Side-chain swaps in a nanobody designed against a DUF952 protein

The target is a DUF952 domain-containing protein from an Anaerolineae bacterium.

Target sequence: MLYHLISRSQFDGQPADEPYFAASLADEGFIHLSATPQQVAWVAANLYPDVLDLAVLVIDESLLTAPVRYDETPDGVFPHLYGTLDRDAIVAIEPVWAIVAHGGC

Starting nanobody, with sequential rather than antibody numbering: QVQLQESGGGLVQAGGSLRLSCAASGRTLSNFFPGWYRQAPGKERELVATILPGGQTDYADSVRGRFTIARDNAKNTVYLQMNSLNPEDTAVYYCNALTVTGPGFSLDTYWGQGTQVTVSS

Folding the sequences together gives this model.
Amino acid sequence: MLYHLISRSQFDGQPADEPYFAASLADEGFIHLSATPQQVAWVAANLYPDVLDLAVLVIDESLLTAPVRYDETPDGVFPHLYGTLDRDAIVAIEPVWAIVAHGGC
Amino acid sequence: QVQLQESGGGLVQAGGSLRLSCAASGRTLSNFFPGWYRQAPGKERELVATILPGGQTDYADSVRGRFTIARDNAKNTVYLQMNSLNPEDTAVYYCNALTVTGPGFSLDTYWGQGTQVTVSS
Repeated sequence: MLYHLISRSQFDGQPADEPYFAASLADEGFIHLSATPQQVAWVAANLYPDVLDLAVLVIDESLLTAPVRYDETPDGVFPHLYGTLDRDAIVAIEPVWAIVAHGGC
Repeated sequence: QVQLQESGGGLVQAGGSLRLSCAASGRTLSNFFPGWYRQAPGKERELVATILPGGQTDYADSVRGRFTIARDNAKNTVYLQMNSLNPEDTAVYYCNALTVTGPGFSLDTYWGQGTQVTVSS
């Protein structure tokens, strides 16, 4: 499973019959993902410290149609999705705590 | 390392209130995922409330609307305000914190010693 953090209200505000929009796809050429609950915890703590309605999209990598590449960044090695995120690949929407607490075991 | 110290437990009448405190030492709570758990005799430890570094909160359904978690980063302390207590809330309450450090993304878990809350009918 791969993970993507987003504001829940921002996600819910997007029409379900349109492609999922991530600004980073337009601005950077890829969508930011996390590969582990540990990366989810780090991203939530360091990159989203002021967001009060964070949610985690749980992604089945086998349902993705665009390539995933593990890129080195200053903060570590993260999976990047180079293309559109198919809504069918989003298999759950979970609170951050549900991912971090169960995965930290 | 991080040490967690709970306080504020005790005996209270049904319908009453208590405020639990969890003071952290060794490191600041700003990059921690603090939470409260409880364990009644003969039962498994259960999550009660959590607060994310950004301030987002979550609660067990059995306490939602009655309990409030809050953090005070200046005092390095997390609180659990417990209102409208009933005998089913009787348990040992544990403060917990998860930490994450990069770039290795190590998760570490810390627990307090626990504080007893007893709600009499």

Every structure and outcome here is a computer prediction, and none is a laboratory measurement.

What is the likely effect of Q56G on the starting binder? A loss in predicted binding. In the binder's CDR2 loop, Q56 lies against target L52, D53 and L54 and hydrogen-bonds to the backbone of target L54. Glycine only grazes target L52. A new backbone hydrogen bond between binder G54 and target P49 apparently cannot compensate, and the starting design remains the current lead.

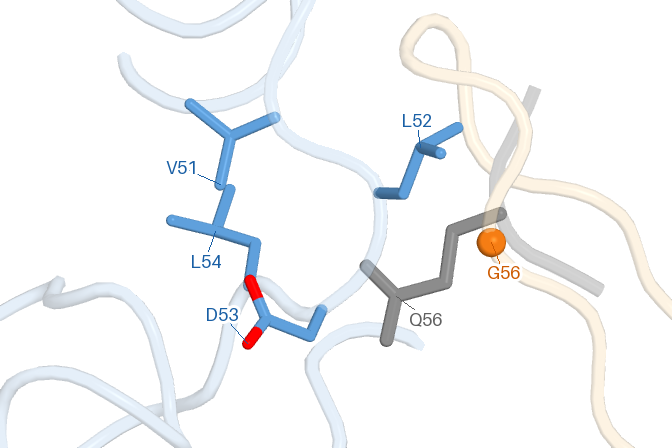
Q56G beside target V51, L52, D53 and L54, with the old side chain in gray, the new one in orange and target residues in blue. Only one of the repeated predictions is pictured each time, with dashes for its possible hydrogen bonds; the text follows the consensus of the predictions, so the two can differ.

How would you characterise the effect of Q56L? Very unfavourable: predicted binding suffers badly, and the swap is dropped. The model cannot place this variant on the target with confidence. Leucine is close to glutamine in size but has no amide to bond with the target's backbone, which suggests that bulk alone is insufficient here.

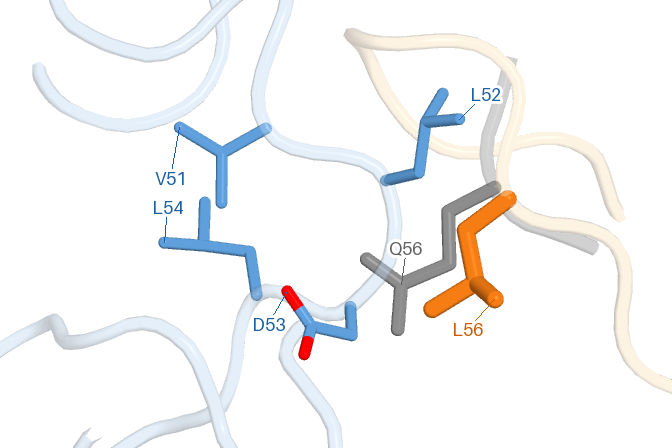
Q56L with target V51, L52, D53 and L54.

Does S30R+L98I+G102K make the binder hold the target better? Yes, predicted binding goes up, and this becomes the current lead. In CDR3, L98 only brushed the target's helical V100 and A101, whereas isoleucine rests against both. Binder G102 hardly reached target W42, while lysine forms a salt bridge with target D75 and a hydrogen bond to the backbone of target P74.

In CDR1, neither S30 nor R30 makes a lasting contact, though binder F33 now reaches target V100. Closer hydrophobic packing and charge pairing are both plausible contributors, but this step cannot separate the three swaps.

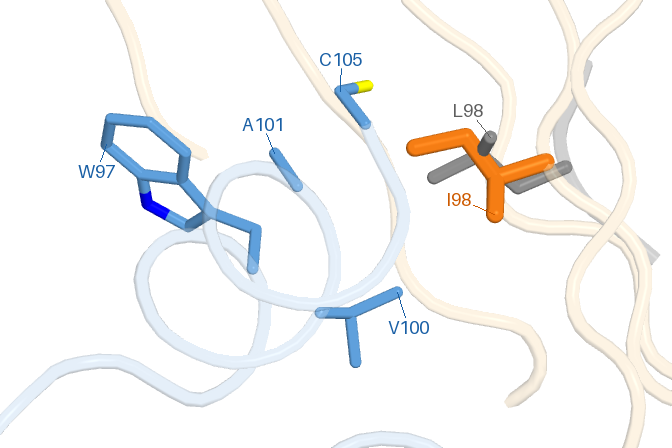
L98I with target W97, V100, A101 and C105.

Will the target be bound less tightly after Q56V? Yes, much less tightly, by prediction, so glutamine stays. No reliable bound arrangement emerges. Short, branched valine cannot reproduce glutamine's hydrogen bond to the backbone of target L54, and it may fit awkwardly against that strand.

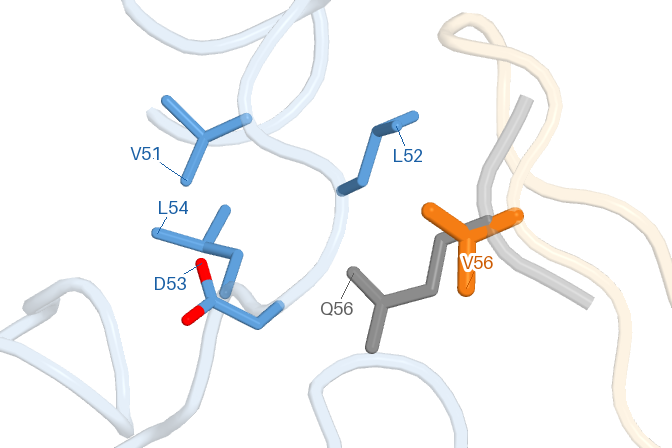
Q56V with target V51, L52, D53 and L54.

Does F33V turn this into a better or a worse binder? A far worse one in the model, and the current lead stands. The CDR1 phenylalanine touches target A41, A45 and V100, all in helices, and with valine the complex becomes uncertain. Valine is hydrophobic too, but probably too small to span the surface that the ring covers.

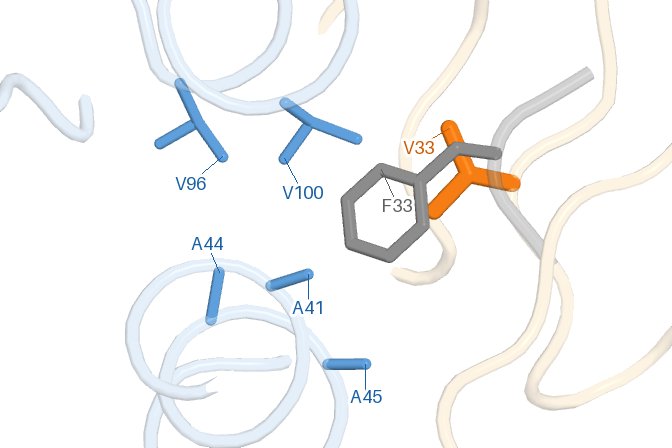
F33V with target A41, A44, A45, V96 and V100.

Where does the G54S variant land relative to the current lead? Above it in predicted binding, so it takes over. This CDR2 glycine only skimmed target P49 and L52. Serine sits against target P49 and hydrogen-bonds to the backbone of target V51. A small polar residue seems to suit this loop, where the target's main chain offers a bonding partner.

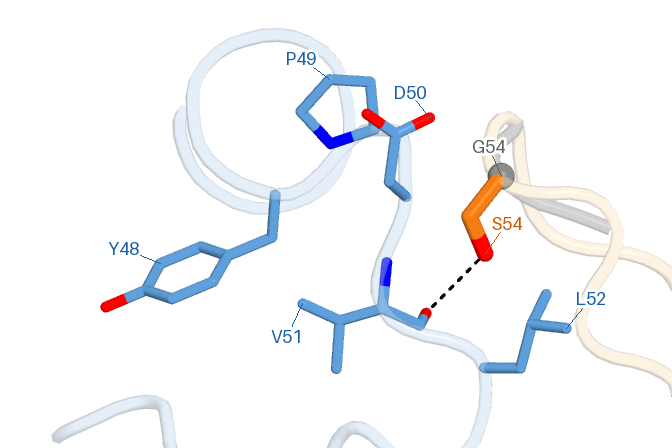
G54S with target Y48, P49, D50, V51 and L52.

What is K102T likely to do? Make no real change to predicted binding, so lysine is retained. In the current lead, binder K102 touches target W42 and D75 and forms a salt bridge with the latter. Threonine keeps only the W42 contact, and binder F33 loses touch with target W97. The salt bridge therefore looks dispensable, perhaps because water competes well for charges at a protein surface.

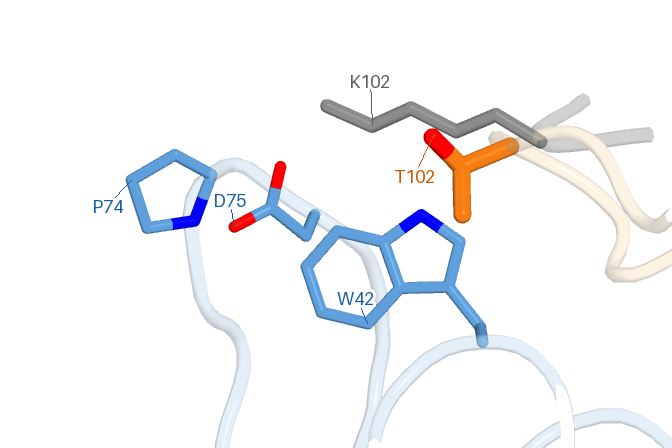
K102T with target W42, P74 and D75.

How would you describe the effect of K102R? Neutral: predicted binding is essentially unaltered, and the swap is not adopted. Arginine preserves lysine's contacts, salt bridge included, and adds hydrogen bonds to the backbone of target P74 and D75. Together with threonine, it suggests a tolerant position where extra polar bonds bring little.

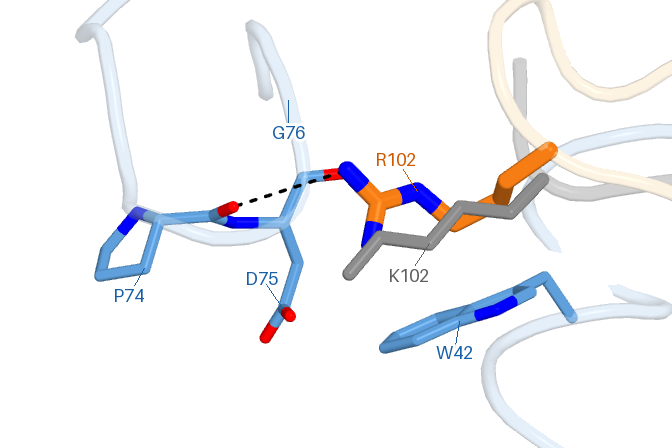
K102R with target W42, P74, D75 and G76.

Does P34V help the binder grip the target? Yes, predicted binding rises sharply, making this the current lead. Proline and valine alike only graze target W97 from this CDR1 position, so direct contact does not explain the gain. Elsewhere, the binder's framework residue Y37 gains a hydrogen bond to target W97, and binder K102 gains one to the backbone of target D75. Replacing proline frees the backbone and restores its NH group, which may let nearby residues settle into better positions.

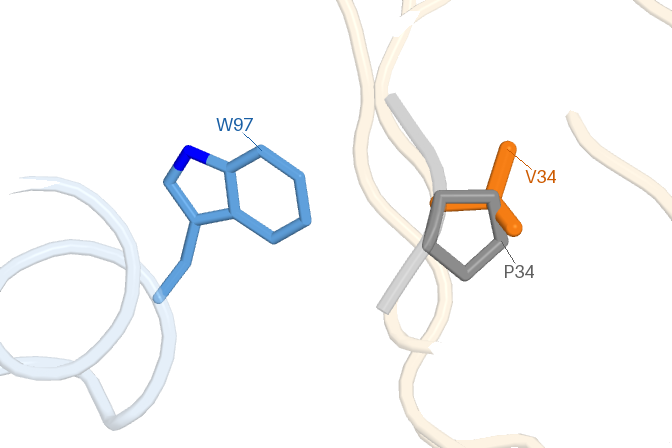
P34V with target W97.

Is the target held less tightly after F105S? No, it is expected to be held about equally tightly, and the current lead is unchanged. The CDR3 phenylalanine covers target Q38, Q39, W42, G76 and F78, while serine scarcely reaches Q38. Binder K102 also loses its W42 contact and its bonds to D75. However, binder P103 now meets target W42 and D75, and binder L107 meets target V100, so the loop may compensate by rearranging.

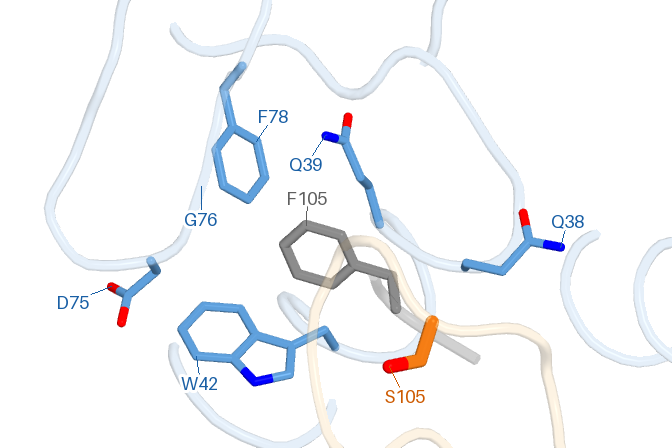
F105S with target Q38, Q39, W42, D75, G76 and F78.

Is the binder better or worse with F33Q? Far worse, according to the prediction, so phenylalanine stays. The ring by now contacts target A41, A44, A45, W97 and V100, and the glutamine variant cannot be positioned with any certainty. A flexible polar side chain is presumably a poor match for this hydrophobic patch. Taken with valine, the result points to a need for both size and nonpolar surface.

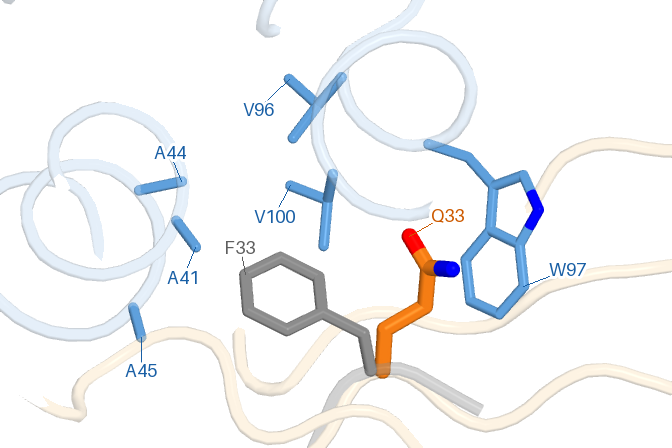
F33Q, with the variant laid onto the earlier design's pose, beside target A41, A44, A45, V96, W97 and V100.

Where does S54G fall against the current lead? On par in predicted binding, and serine is kept. Going back to glycine removes the hydrogen bond to target V51 and leaves only faint contact with target P49 and L52. Binder Q56 also loses a bond it had acquired to the backbone of target D53. Serine's earlier benefit thus seems to depend on context, perhaps mattering less once the binder carries V34.

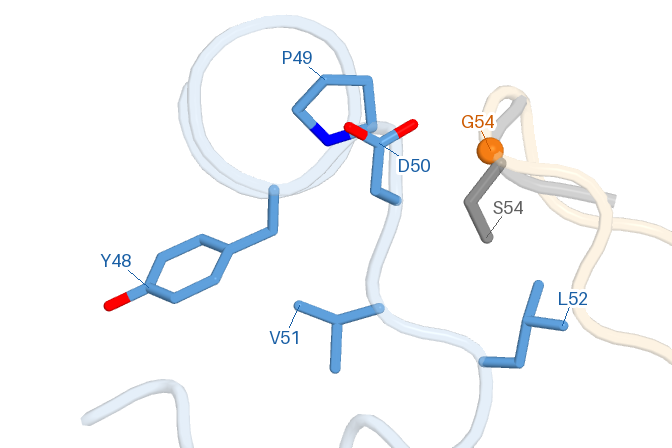
S54G with target Y48, P49, D50, V51 and L52.

What effect should be expected from G35L? A loss in predicted binding, so the swap is set aside. This CDR1 glycine lightly touches target W97, whereas leucine lightly touches target A101. Binder F33 and Y37 both lose hold of W97, including the tyrosine's hydrogen bond. Binder D58 bonds to W97 instead, and F33 reaches target V96. The added bulk may disturb a better arrangement around the tryptophan.

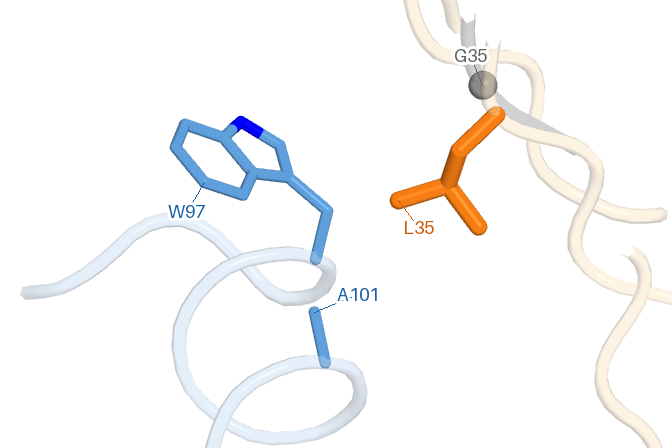
G35L with target W97 and A101.

How would you characterise F105L? Neutral: modelled binding hardly moves, and the current lead stands. Of phenylalanine's target contacts, leucine keeps only Q39 and W42. Binder L107 picks up target P37, while binder K102 loses its hydrogen bond to the backbone of target D75. As with serine, the aromatic ring appears to be optional.

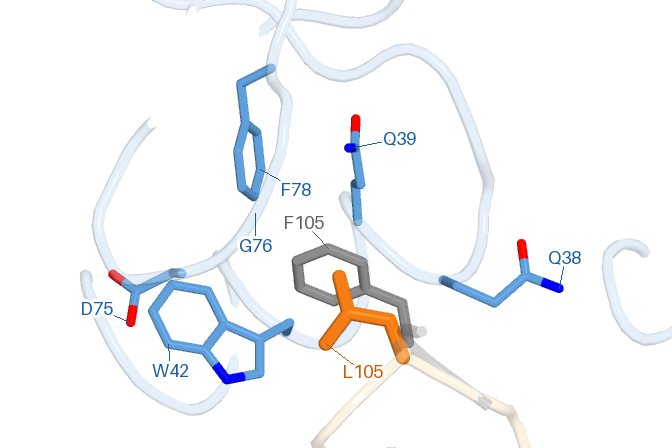
F105L with target Q38, Q39, W42, D75, G76 and F78.

Does Q56Y improve binding to the target? No, predicted binding is far worse, and glutamine remains. In the current lead, Q56 hydrogen-bonds to the backbone of both target D53 and L54. Tyrosine makes neither bond and rests only on target L52, and binder K102 loses its backbone bond to target D75. Glutamine's reach and amide seem to be what this strand needs. Glycine may have cost less than leucine, valine or tyrosine because it puts nothing in the way.

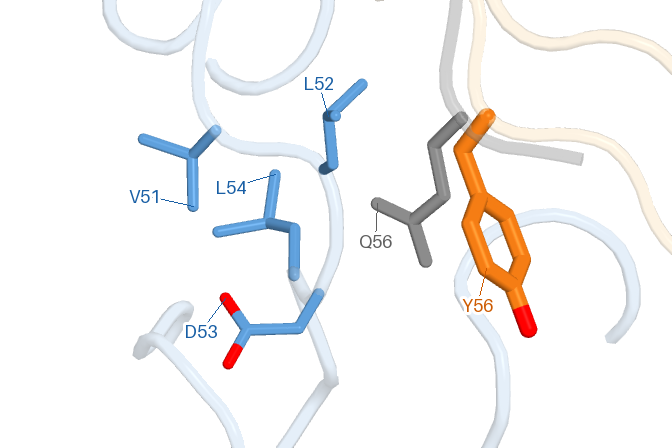
Q56Y with target V51, L52, D53 and L54.

Will the target be bound less tightly after F105Y? No, about as tightly in the model, so the swap is not carried forward. Tyrosine keeps contact with target Q38 and W42 but gives up Q39, G76 and F78. It hydrogen-bonds to the backbone of target D75 while binder K102 stops doing so, which may amount to an even trade.

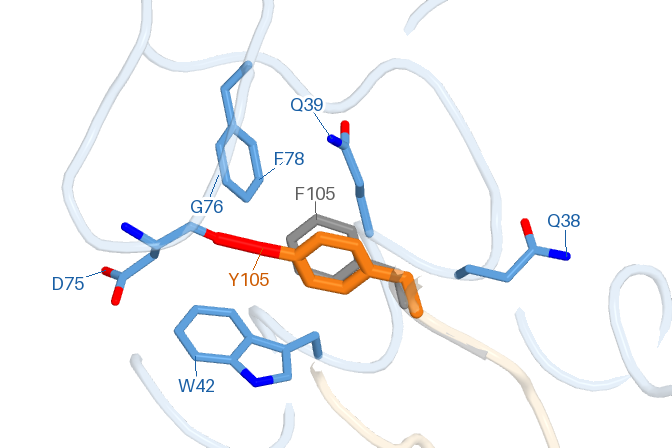
F105Y with target Q38, Q39, W42, D75, G76 and F78.

The best design overall carries S30R+P34V+G54S+L98I+G102K. It is predicted to bind far better than the starting nanobody, and its interface is modelled with confidence.

Final sequence: QVQLQESGGGLVQAGGSLRLSCAASGRTLRNFFVGWYRQAPGKERELVATILPSGQTDYADSVRGRFTIARDNAKNTVYLQMNSLNPEDTAVYYCNAITVTKPGFSLDTYWGQGTQVTVSS

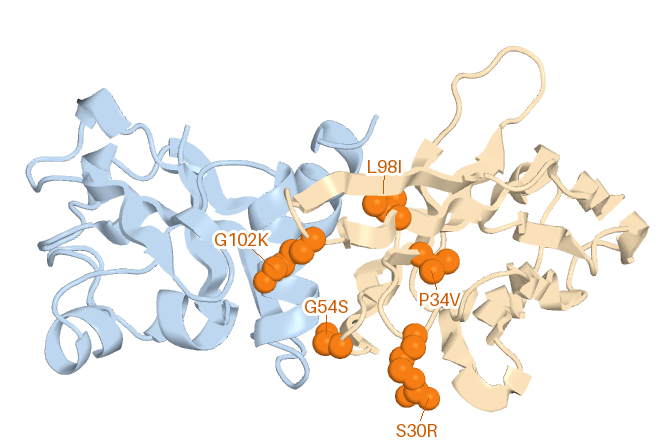
The whole final complex, with the target in pale blue, the binder in pale orange and the side chains that differ from the start as orange spheres.

What does this target want from a binder? The predictions favour a large hydrophobic ring at binder position 33, covering target A41, A44, A45, W97 and V100, and glutamine at position 56, bonding to the backbone of target D53 and L54. Every replacement tried at either position lowers predicted binding.

They also favour close packing around target W97, supplied by binder Y37, L47, T50, N96 and I98, with valine at binder position 34 and glycine at 35. Serine at position 54 helps in one setting and is neutral in another, while I98, R30 and K102 were introduced only as a group.

Binder positions 102 and 105 accept varied side chains despite their visible contacts. The changes the predictions argue against are a small or polar residue at 33, loss of the amide at 56, proline at 34 and added bulk at 35.